User: The target is the UBX domain of human NSFL1 cofactor p47. Its site spans a helical face, with neighbouring strands and loops.

Target sequence: ESEPTTNIQIRLADGGRLVQKFNHSHRISDIRLFIVDARPAMAATSFILMTTFPNKELADESQTLKEANLLNAVIVQR

Starting antibody Fv: VH: QVQLQQSGPRLVRPSQTLSLTCAISGDSISTTLISESWIRQSPSRGLEWLGRTYNVGYWTNEYAVSVKSRITVNPDTSRNQFTLQLNSVTPEDTALYYCARKVIYSSGIVRYYWGQGTLVTVSS VL: QSALTQPASVSGSPGQSITISCTGTSSDIGDYDYVTWYQQHPDKAPKVLLYYVSNRPSGVSSRFSGSKSGNTASLTISGLQAEDQADYHCSSYHIFSRYVFGGGTKLTVL

Here is the predicted structure of the unmutated complex.
């Protein structure tokens, strides 16, 4: 019994980069939590998560990574 | 000063529902970037995470596989508390139950709070 | 049968440094940076010492530090004090959206 996983690259607003494995069933909000855990100072900062190619805001953070077609994606914090 | 105060029964019969409440004072449950968990501890199995409810702009839940079919964790923003409901209990659910809260404040400060613990015995 | 392996006991003298290990699989520890360490004195609730492998919550002494290498996370306590005598637990965020705990380590300060 296993759940499929994917690697997500996150380009941070400060120019840094995180790479982390997530489940397909994890949600975009789990990426937000991961960023804030890695950079707690960003809890005070309003930021959005976006894709590139196409440039698109990930507005519905309740979607799973699979539902949002984010498998192996690069996600940008702005 | 933030405190978590637990309440609920200490004795529950097999097949009944175990309900516990964790009331928060000195802080609001509506604070963003929070996680409200239930964890239990027994001599035979040690610490065991049961589940959580958490807020990242909306409330959502995660539950341990071992109890997923029987557990609900709900926030109650109007009463500034969160609850555990565990259905169809057996003696294997006898344990010391803790509520726990992780908060990431807008200042960037991260704090953890724990309730005092509630020893629940499941016995006929 | 804990998902994470910790030594059952460790001991040290006041002023020394000790390290407690917590070993899992790649799906327990290696692939994820969600390791949390807890201190528990007798008859008390656990207290979080470290989260996200090495981050200290507000109010936790800098004598506690954490690291991860491969599938093993480590808690290091420097400058041991008598009050450090307690049980220490680790947990990690499991690949299937689960938190799993180690079996705990009893630290004795000689």
């Amino acid at each position: 019994e296993s759940e499929p996983t994917t690697n997500i690259q996150i380009r941070l607003a400060d120019g840094g980069r995180l790479v982390q494995k997530f489940n397909h069933s994890h949600r975009i909000s789990d990426i937000r939590l991961f960023i804030v855990d890695a950079r707690p100072a960003m809890a005070a900062t309003s930021f959005i998560l976006m894709t590139t190619f196409p440039n698109k805001e990930l507005a519905d953070e309740s979607q799973t990574l699979k539902e949002a077609n984010l498998l192996n994606a690069v996600i940008v914090q702005r | 000063q933030v405190q978590l105060q637990q309440s609920g029964p200490r004795l529950v019969r097999p097949s009944q529902t175990l309900s516990l409440t964790c009331a928060i004072s000195g802080d609001s449950i509506s604070t963003t970037l929070i996680s409200e968990s239930w964890i239990r501890q027994s001599p035979s199995r040690g610490l065991e995470w049961l589940g959580r409810t958490y807020n990242v702009g909306y409330w959502t839940n995660e539950y341990a596989v071992s109890v997923k079919s029987r557990i609900t964790v709900n926030p109650d923003t109007s009463r500034n508390q969160f609850t555990l409901q565990l259905n169809s209990v057996t003696p294997e659910d006898t344990a010391l139950y803790y509520c726990a809260r992780k908060v990431i404040y807008s200042s960037g400060i991260v704090r953890y709070y724990w309730g005092q613990g509630t020893l629940v015995t499941v016995s006929s | 049968q804990s998902a994470l392996t910790q030594p059952a006991s460790v001991s040290g003298s006041p002023g020394q440094s000790i390290t407690i290990s917590c070993t899992g699989t790649s799906s327990d520890i290696g692939d994820y940076d969600y390791v949390t360490w807890y201190q528990q004195h007798p008859d008390k609730a656990p207290k979080v010492l470290l989260y996200y492998v090495s981050n200290r919550p507000s109010g936790v002494s800098s004598r506690f530090s954490g690291s991860k290498s491969g599938n093993t996370a480590s808690l290091t306590i420097s400058g041991l004090q008598a009050e450090d005598q307690a049980d220490y637990h680790c947990s990690s965020y499991h690949i299937f959206s689960r938190y799993v705990f180690g079996g705990g380590t009893k630290l004795t300060v000689l």

How should I read the trials?

Model: All structures and outcomes here come from a structure prediction model, not from measurement, and real binding may differ. Each trial edits the parent, meaning the best design so far. Antibody residues are marked heavy or light, and numbering is sequential along each chain.

User: What does light F96Y do in CDR-L3?

Model: It leaves predicted binding about the same. Light Phe96 rests against target Ser2 and Glu3. Tyrosine keeps those contacts and adds hydrogen bonds to target Glu1 and Ser2, but elsewhere light Tyr34 loses its hold on target Asp37. The gain and loss may cancel, and the parent stays.

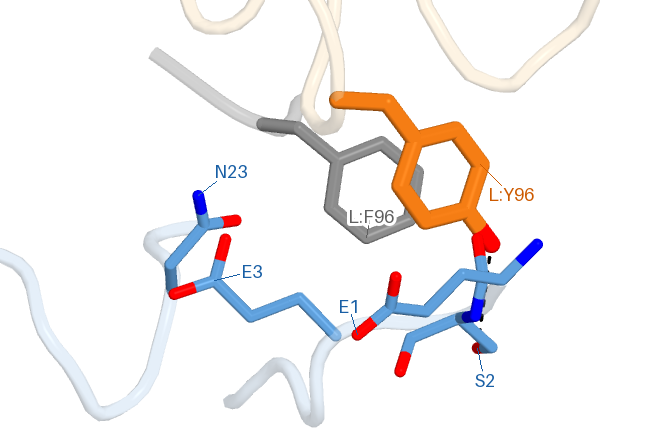
Light F96Y is shown with the old side chain gray, the new one orange, and target Glu1, Ser2, Glu3 and Asn23 blue. In every panel, a dashed line is a polar contact in that particular model; only those that persist from model to model count as bonds in the text.

User: What about light Y32Q, in CDR-L1?

Model: The design is slightly less likely to bind, by the model. Light Tyr32 lies against target Lys21, and an aromatic ring can cradle lysine's long carbon chain. The glutamine variant cannot be placed reliably, so losing that contact is only a possible explanation.

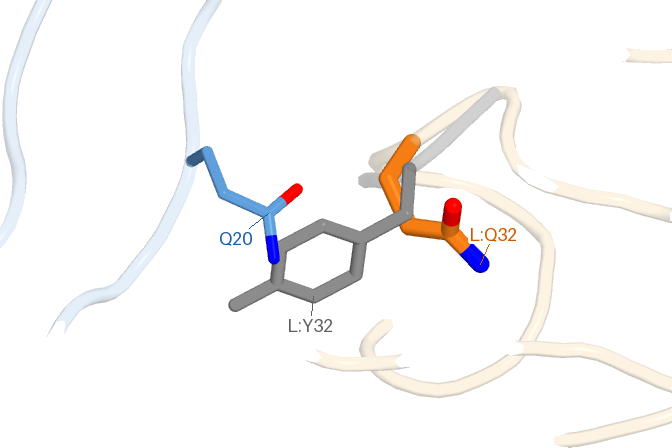
Light Y32Q appears near target Gln20, with the old binder overlaid on the new pose.

User: And heavy S107D in CDR-H3, with light Y34M in CDR-L1?

Model: This is expected to be a stronger binder, and it becomes the parent. Light Tyr34 contacts target Phe34 and Asp37, hydrogen bonding to the latter. Methionine keeps both contacts without the bond. The pose shifts, and light Tyr32 and Tyr52 gain hydrogen bonds to the target's Lys21 backbone and Arg39, respectively. A flexible, nonpolar side chain may let the loop settle better. Heavy position 107 has no consistent contact either way, but neither edit can be credited alone.

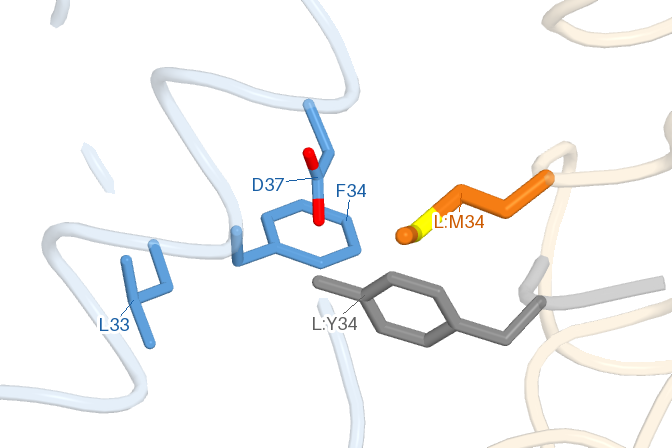
Light Y34M is shown with target Leu33, Phe34 and Asp37.

User: What happens with heavy T31V, T32R and Y54R, plus light D31S?

Model: Expected binding hardly moves, so none is kept. In CDR-H2, heavy Arg54 retains tyrosine's contact with target Leu33 and adds a salt bridge to Asp37. Light Ser31, however, gives up aspartate's salt bridge to target Lys21, perhaps an even trade. In CDR-H1, heavy Val31 stays off the target and heavy Arg32 only grazes target Ser46.

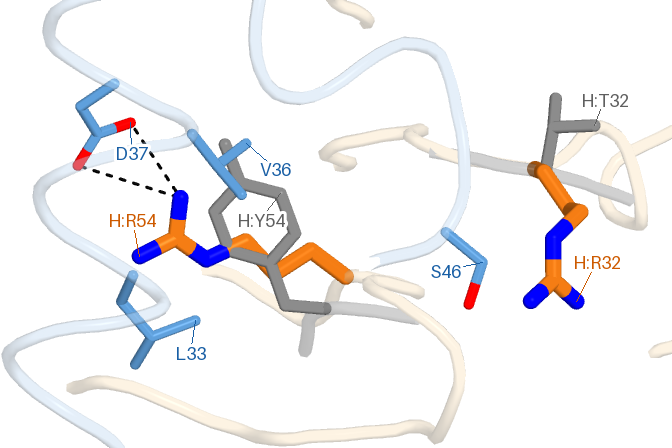
Heavy Y54R and T32R appear with target Leu33, Val36, Asp37 and Ser46.

User: How about heavy V56W in CDR-H2 and light Y52Q in CDR-L2?

Model: By the model, this is about as likely to bind as the parent, which stays. Heavy Trp56 keeps valine's contact with target Arg32 and also reaches Glu61. Light Gln52 remains against target Ala38, bonding to its backbone where tyrosine bonds to target Arg39. The extra reach and exchanged bond bring no evident net benefit.

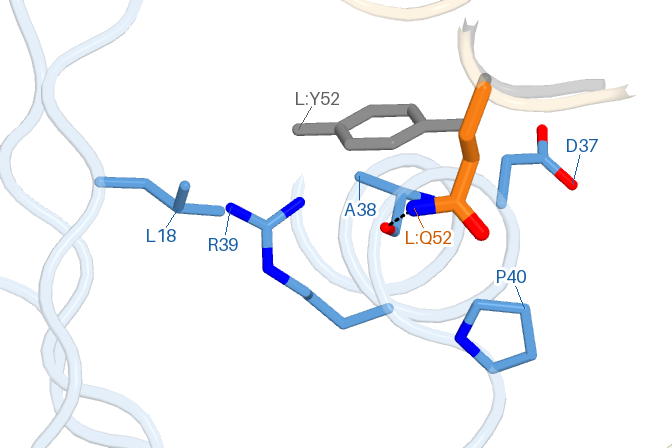
Light Y52Q is drawn among target Leu18, Asp37, Ala38, Arg39 and Pro40.

User: What about heavy V56L with light H94E?

Model: A weaker binder is expected. In the parent, heavy Val56 touches target Arg32, while light His94 in CDR-L3 has no lasting target contact. The variant's placement is too uncertain for contacts to explain the decline, and both edits are dropped.

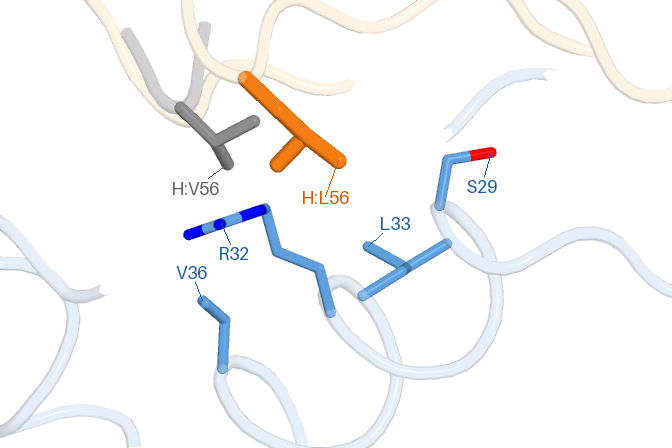
Heavy V56L is shown with target Ser29, Arg32, Leu33 and Val36.

User: And heavy S35I, Y58R and T60S, together with light D31Q?

Model: The model makes this design more likely to bind, and all four edits carry forward. In CDR-H2, heavy position 58 moves from target Glu61 to Ser62, heavy Ser60 brushes target Ser29, and heavy Tyr54 gains a hydrogen bond to that same Ser29. Heavy Ile35 makes no regular contact. Light Gln31 lies along target Lys21 without aspartate's salt bridge. Arginine may suit the acidic surroundings of target Ser62, though this trial cannot separate the edits.

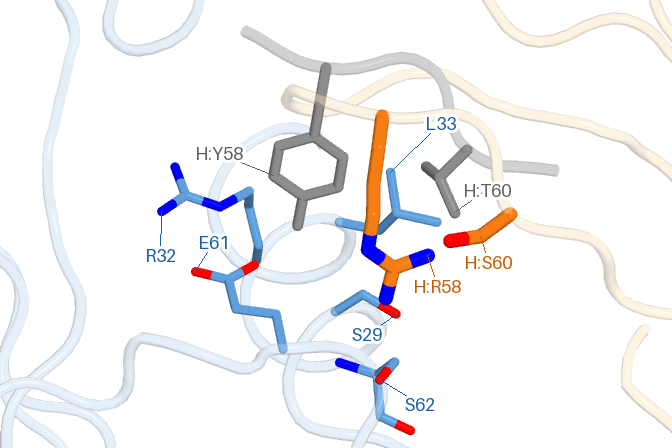
Heavy Y58R and T60S appear with target Ser29, Arg32, Leu33, Glu61 and Ser62.

User: What if light Q31D and M34Y restore those two starting residues?

Model: Binding becomes far less likely, by the model, so the parent stays. Light Asp31 regains its salt bridge to target Lys21 and its backbone bond to Gln20. Light Tyr34 touches target Phe34 but lacks methionine's contact with Asp37, and light Tyr32 loses its bond to the target's Lys21 backbone. The seating of CDR-L1 may matter more than one charge pair.

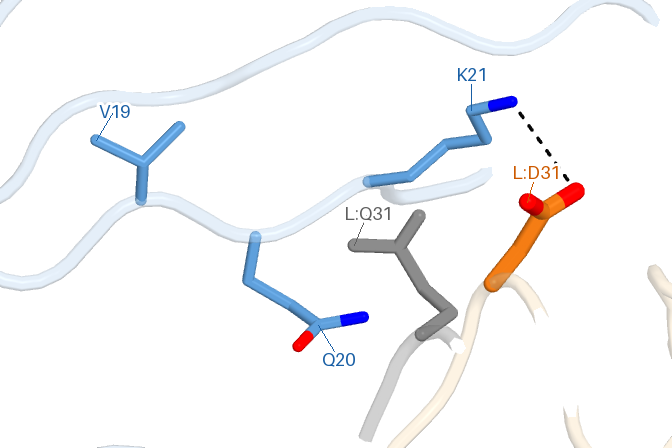
Light Q31D is shown beside target Val19, Gln20 and Lys21.

User: How do heavy V56D and light Q31A fare?

Model: Together they are expected to give a much weaker binder. Heavy Asp56 adds a salt bridge to its target neighbour Arg32 and a hydrogen bond to target Ser46. Light Ala31 bonds through its backbone to target Gln20 but loses glutamine's contact with Lys21, which light Ile95 also leaves. That lost packing, or the cost of stripping water from aspartate, may outweigh the new bonds.

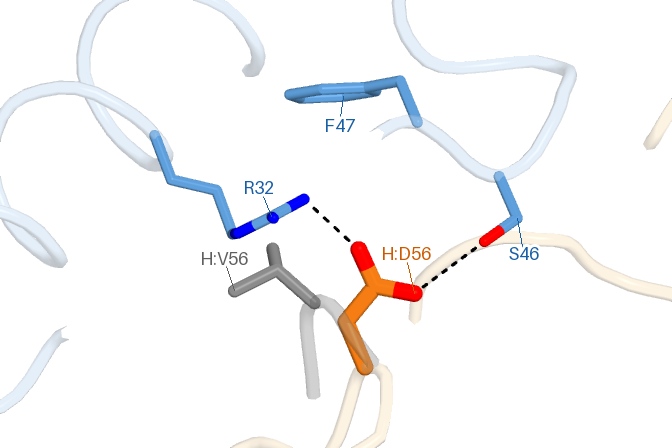
Heavy V56D appears with target Arg32, Ser46 and Phe47, with the old binder overlaid on the new pose.

User: What about heavy Y54R, N55S and R58Y, with light Q31R?

Model: This design is far less likely to bind, by the model. Heavy Arg54 adds a salt bridge to target Asp30, heavy Tyr58 spreads across target Ser29, Glu61 and Ser62, and heavy Ser55 stays clear. Light Arg31 leaves target Lys21 for Thr5, possibly through charge repulsion. The pose shifts, and light Tyr32 again loses its bond to the target's Lys21 backbone. No single edit can be blamed.

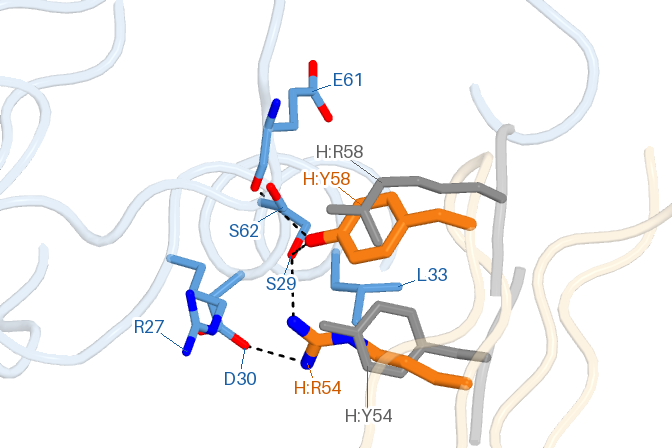
Heavy R58Y and Y54R are drawn with target Arg27, Ser29, Asp30, Leu33, Glu61 and Ser62.

User: What does heavy I104Y do in CDR-H3?

Model: It is expected to make a stronger binder, and this becomes the parent. Heavy Ile104 sits against target Val36 and Ala43. Tyrosine keeps both, extends to Pro40 and hydrogen bonds to Asp37. Light Gln31 also gains a bond to the target's Lys21 backbone. This lone edit earns the credit, probably because a ring tipped with a hydroxyl suits a nonpolar patch bordered by an acid.

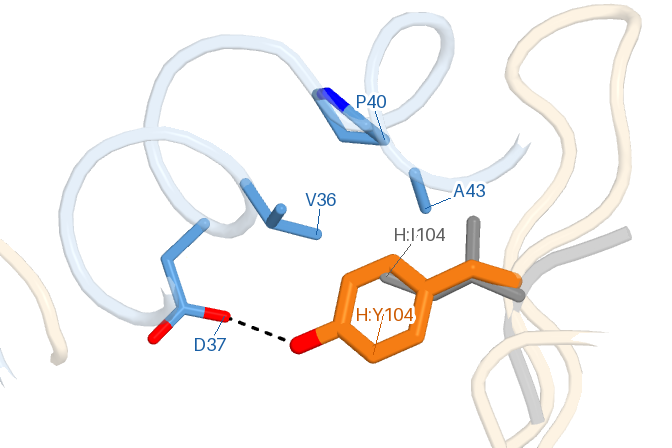
Heavy I104Y is shown with target Val36, Asp37, Pro40 and Ala43.

User: And heavy R58Y on its own?

Model: It is probably less likely to bind, by the model, so arginine stays. Heavy Arg58 touches only target Ser62, whereas tyrosine contacts and hydrogen bonds to Ser29, Glu61 and Ser62. Across the interface, however, light Ile95 loses target Thr5 and its backbone bond to Asn23. A closer local fit may come at the light chain's expense.

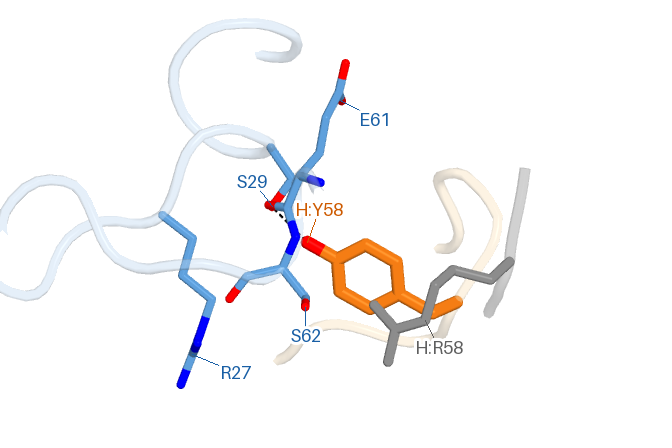
Heavy R58Y appears with target Arg27, Ser29, Glu61 and Ser62.

User: What happens with heavy V56E?

Model: The expected result is a weaker binder. Glutamate does not pair with target Arg32, which valine touches. The antibody instead adopts a different pose, with heavy Glu56 against target Leu18 and Phe34 and forming a salt bridge to Arg39. This suggests that the acid fits the parent's arrangement poorly.

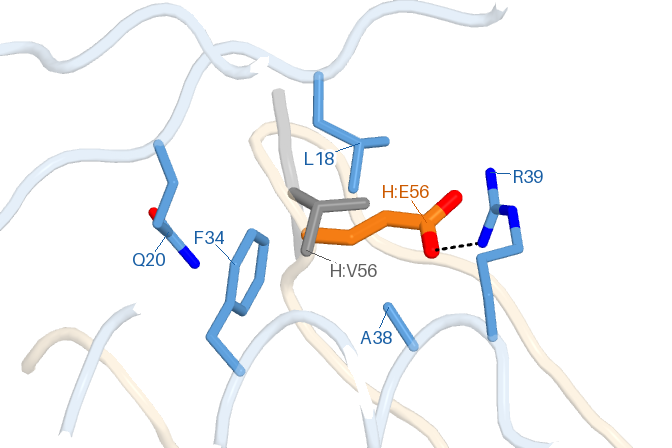
Heavy V56E is drawn with target Leu18, Gln20, Phe34, Ala38 and Arg39, with the old binder overlaid on the new pose.

User: How about heavy R52L and Y104H, with light Q31S and R98Q?

Model: By the model, these make binding much less likely. Heavy His104 touches target Pro40 and Ala41 but loses Val36, Ala43 and the Asp37 bond. Light Ser31 only skims target Lys21, and light Gln98 gives up arginine's contact with target His26. Heavy Leu52 settles against target Leu33 as the pose shifts. Loosening several contacts at once plausibly explains the drop.

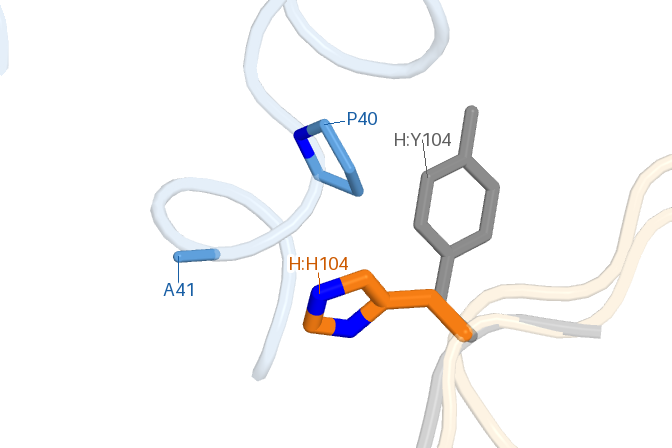
Heavy Y104H appears with target Pro40 and Ala41, with the old binder overlaid on the new pose.

User: And heavy L33I, with light Q31L, Y32S and R98Q?

Model: Predicted binding is essentially unchanged, and the parent stays. Heavy Ile33 keeps target Val36 but loses Ala43. Light Leu31 and Ser32 leave target Lys21 for Val19 and Gln20, respectively, and light Gln98 disengages. The shifted pose may compensate through new hydrogen bonds, from heavy Thr32 to the target's Ala43 backbone and from heavy Glu62 to target His26.

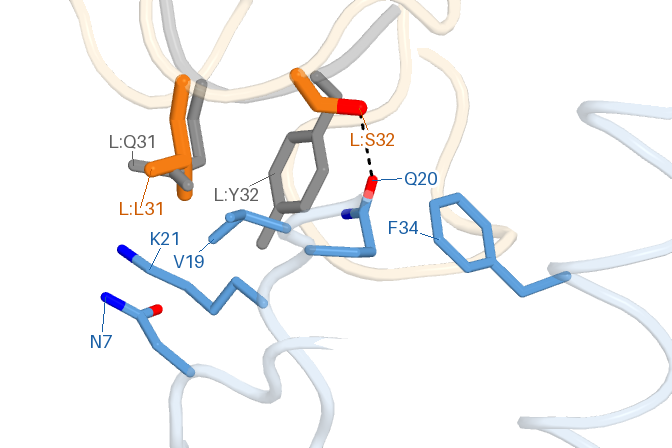
Light Y32S and Q31L are shown with target Asn7, Val19, Gln20, Lys21 and Phe34, with the old binder overlaid on the new pose.

User: What about heavy Y54L and light I95L?

Model: Neither a stronger nor a weaker binder is expected, so they are not kept. Heavy Leu54 meets target Leu33 as tyrosine does. Light Leu95 preserves isoleucine's contacts with target Thr5, Lys21 and Phe22, along with the backbone bond to Asn23. Nonpolar bulk seems sufficient at both positions.

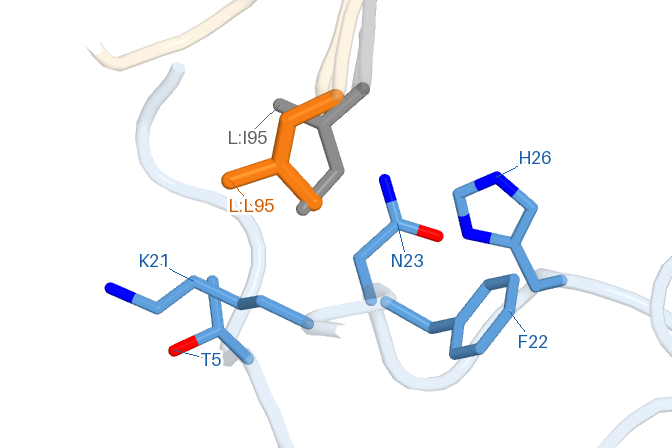
Light I95L is drawn with target Thr5, Lys21, Phe22, Asn23 and His26.

User: Which design is best overall?

Model: It carries heavy S35I, Y58R, T60S, I104Y and S107D, with light D31Q and Y34M. It is expected to be a far stronger binder than the start, with moderate confidence in its modelled interface.

Its sequence is: VH: QVQLQQSGPRLVRPSQTLSLTCAISGDSISTTLIIESWIRQSPSRGLEWLGRTYNVGRWSNEYAVSVKSRITVNPDTSRNQFTLQLNSVTPEDTALYYCARKVYYSDGIVRYYWGQGTLVTVSS VL: QSALTQPASVSGSPGQSITISCTGTSSDIGQYDMVTWYQQHPDKAPKVLLYYVSNRPSGVSSRFSGSKSGNTASLTISGLQAEDQADYHCSSYHIFSRYVFGGGTKLTVL

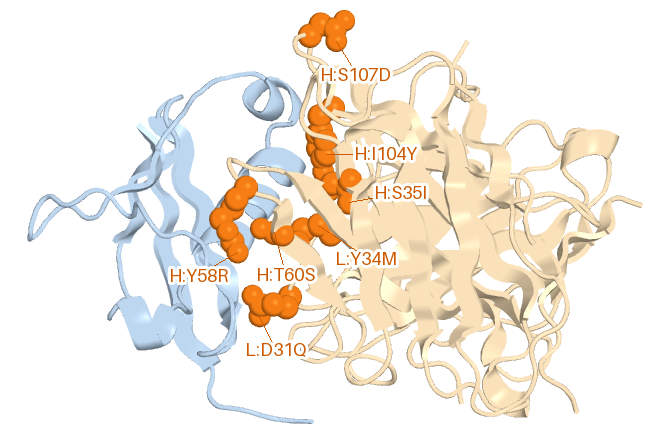
The whole complex shows the target pale blue, the binder pale orange, and side chains that differ from the start as orange spheres.

User: What does this target want from a binder?

Model: The predictions favor nonpolar cover for the helical face, with polar partners for target Asp37. Heavy Tyr104 supplies both and has the clearest support. Around it, heavy Lys102 pairs with that aspartate, while heavy Leu33 and Val110 cover target Val36, Ala43 and Pro40. Tyrosine or leucine at heavy position 54 can cover target Leu33.

On the light chain, they favor flexible Met34 against target Phe34 and Asp37, neutral Gln31 and aromatic Tyr32 by target Lys21, and isoleucine or leucine at position 95 against the target's strands. The support for light Met34 and Gln31 comes only from combined edits. At heavy position 58, arginine is probably preferable to tyrosine.

The predictions argue against acids at heavy position 56 and against restoring light Asp31 and Tyr34 together. They also discourage judging an edit by its new salt bridge, since several designs gain one and are still expected to be weaker binders.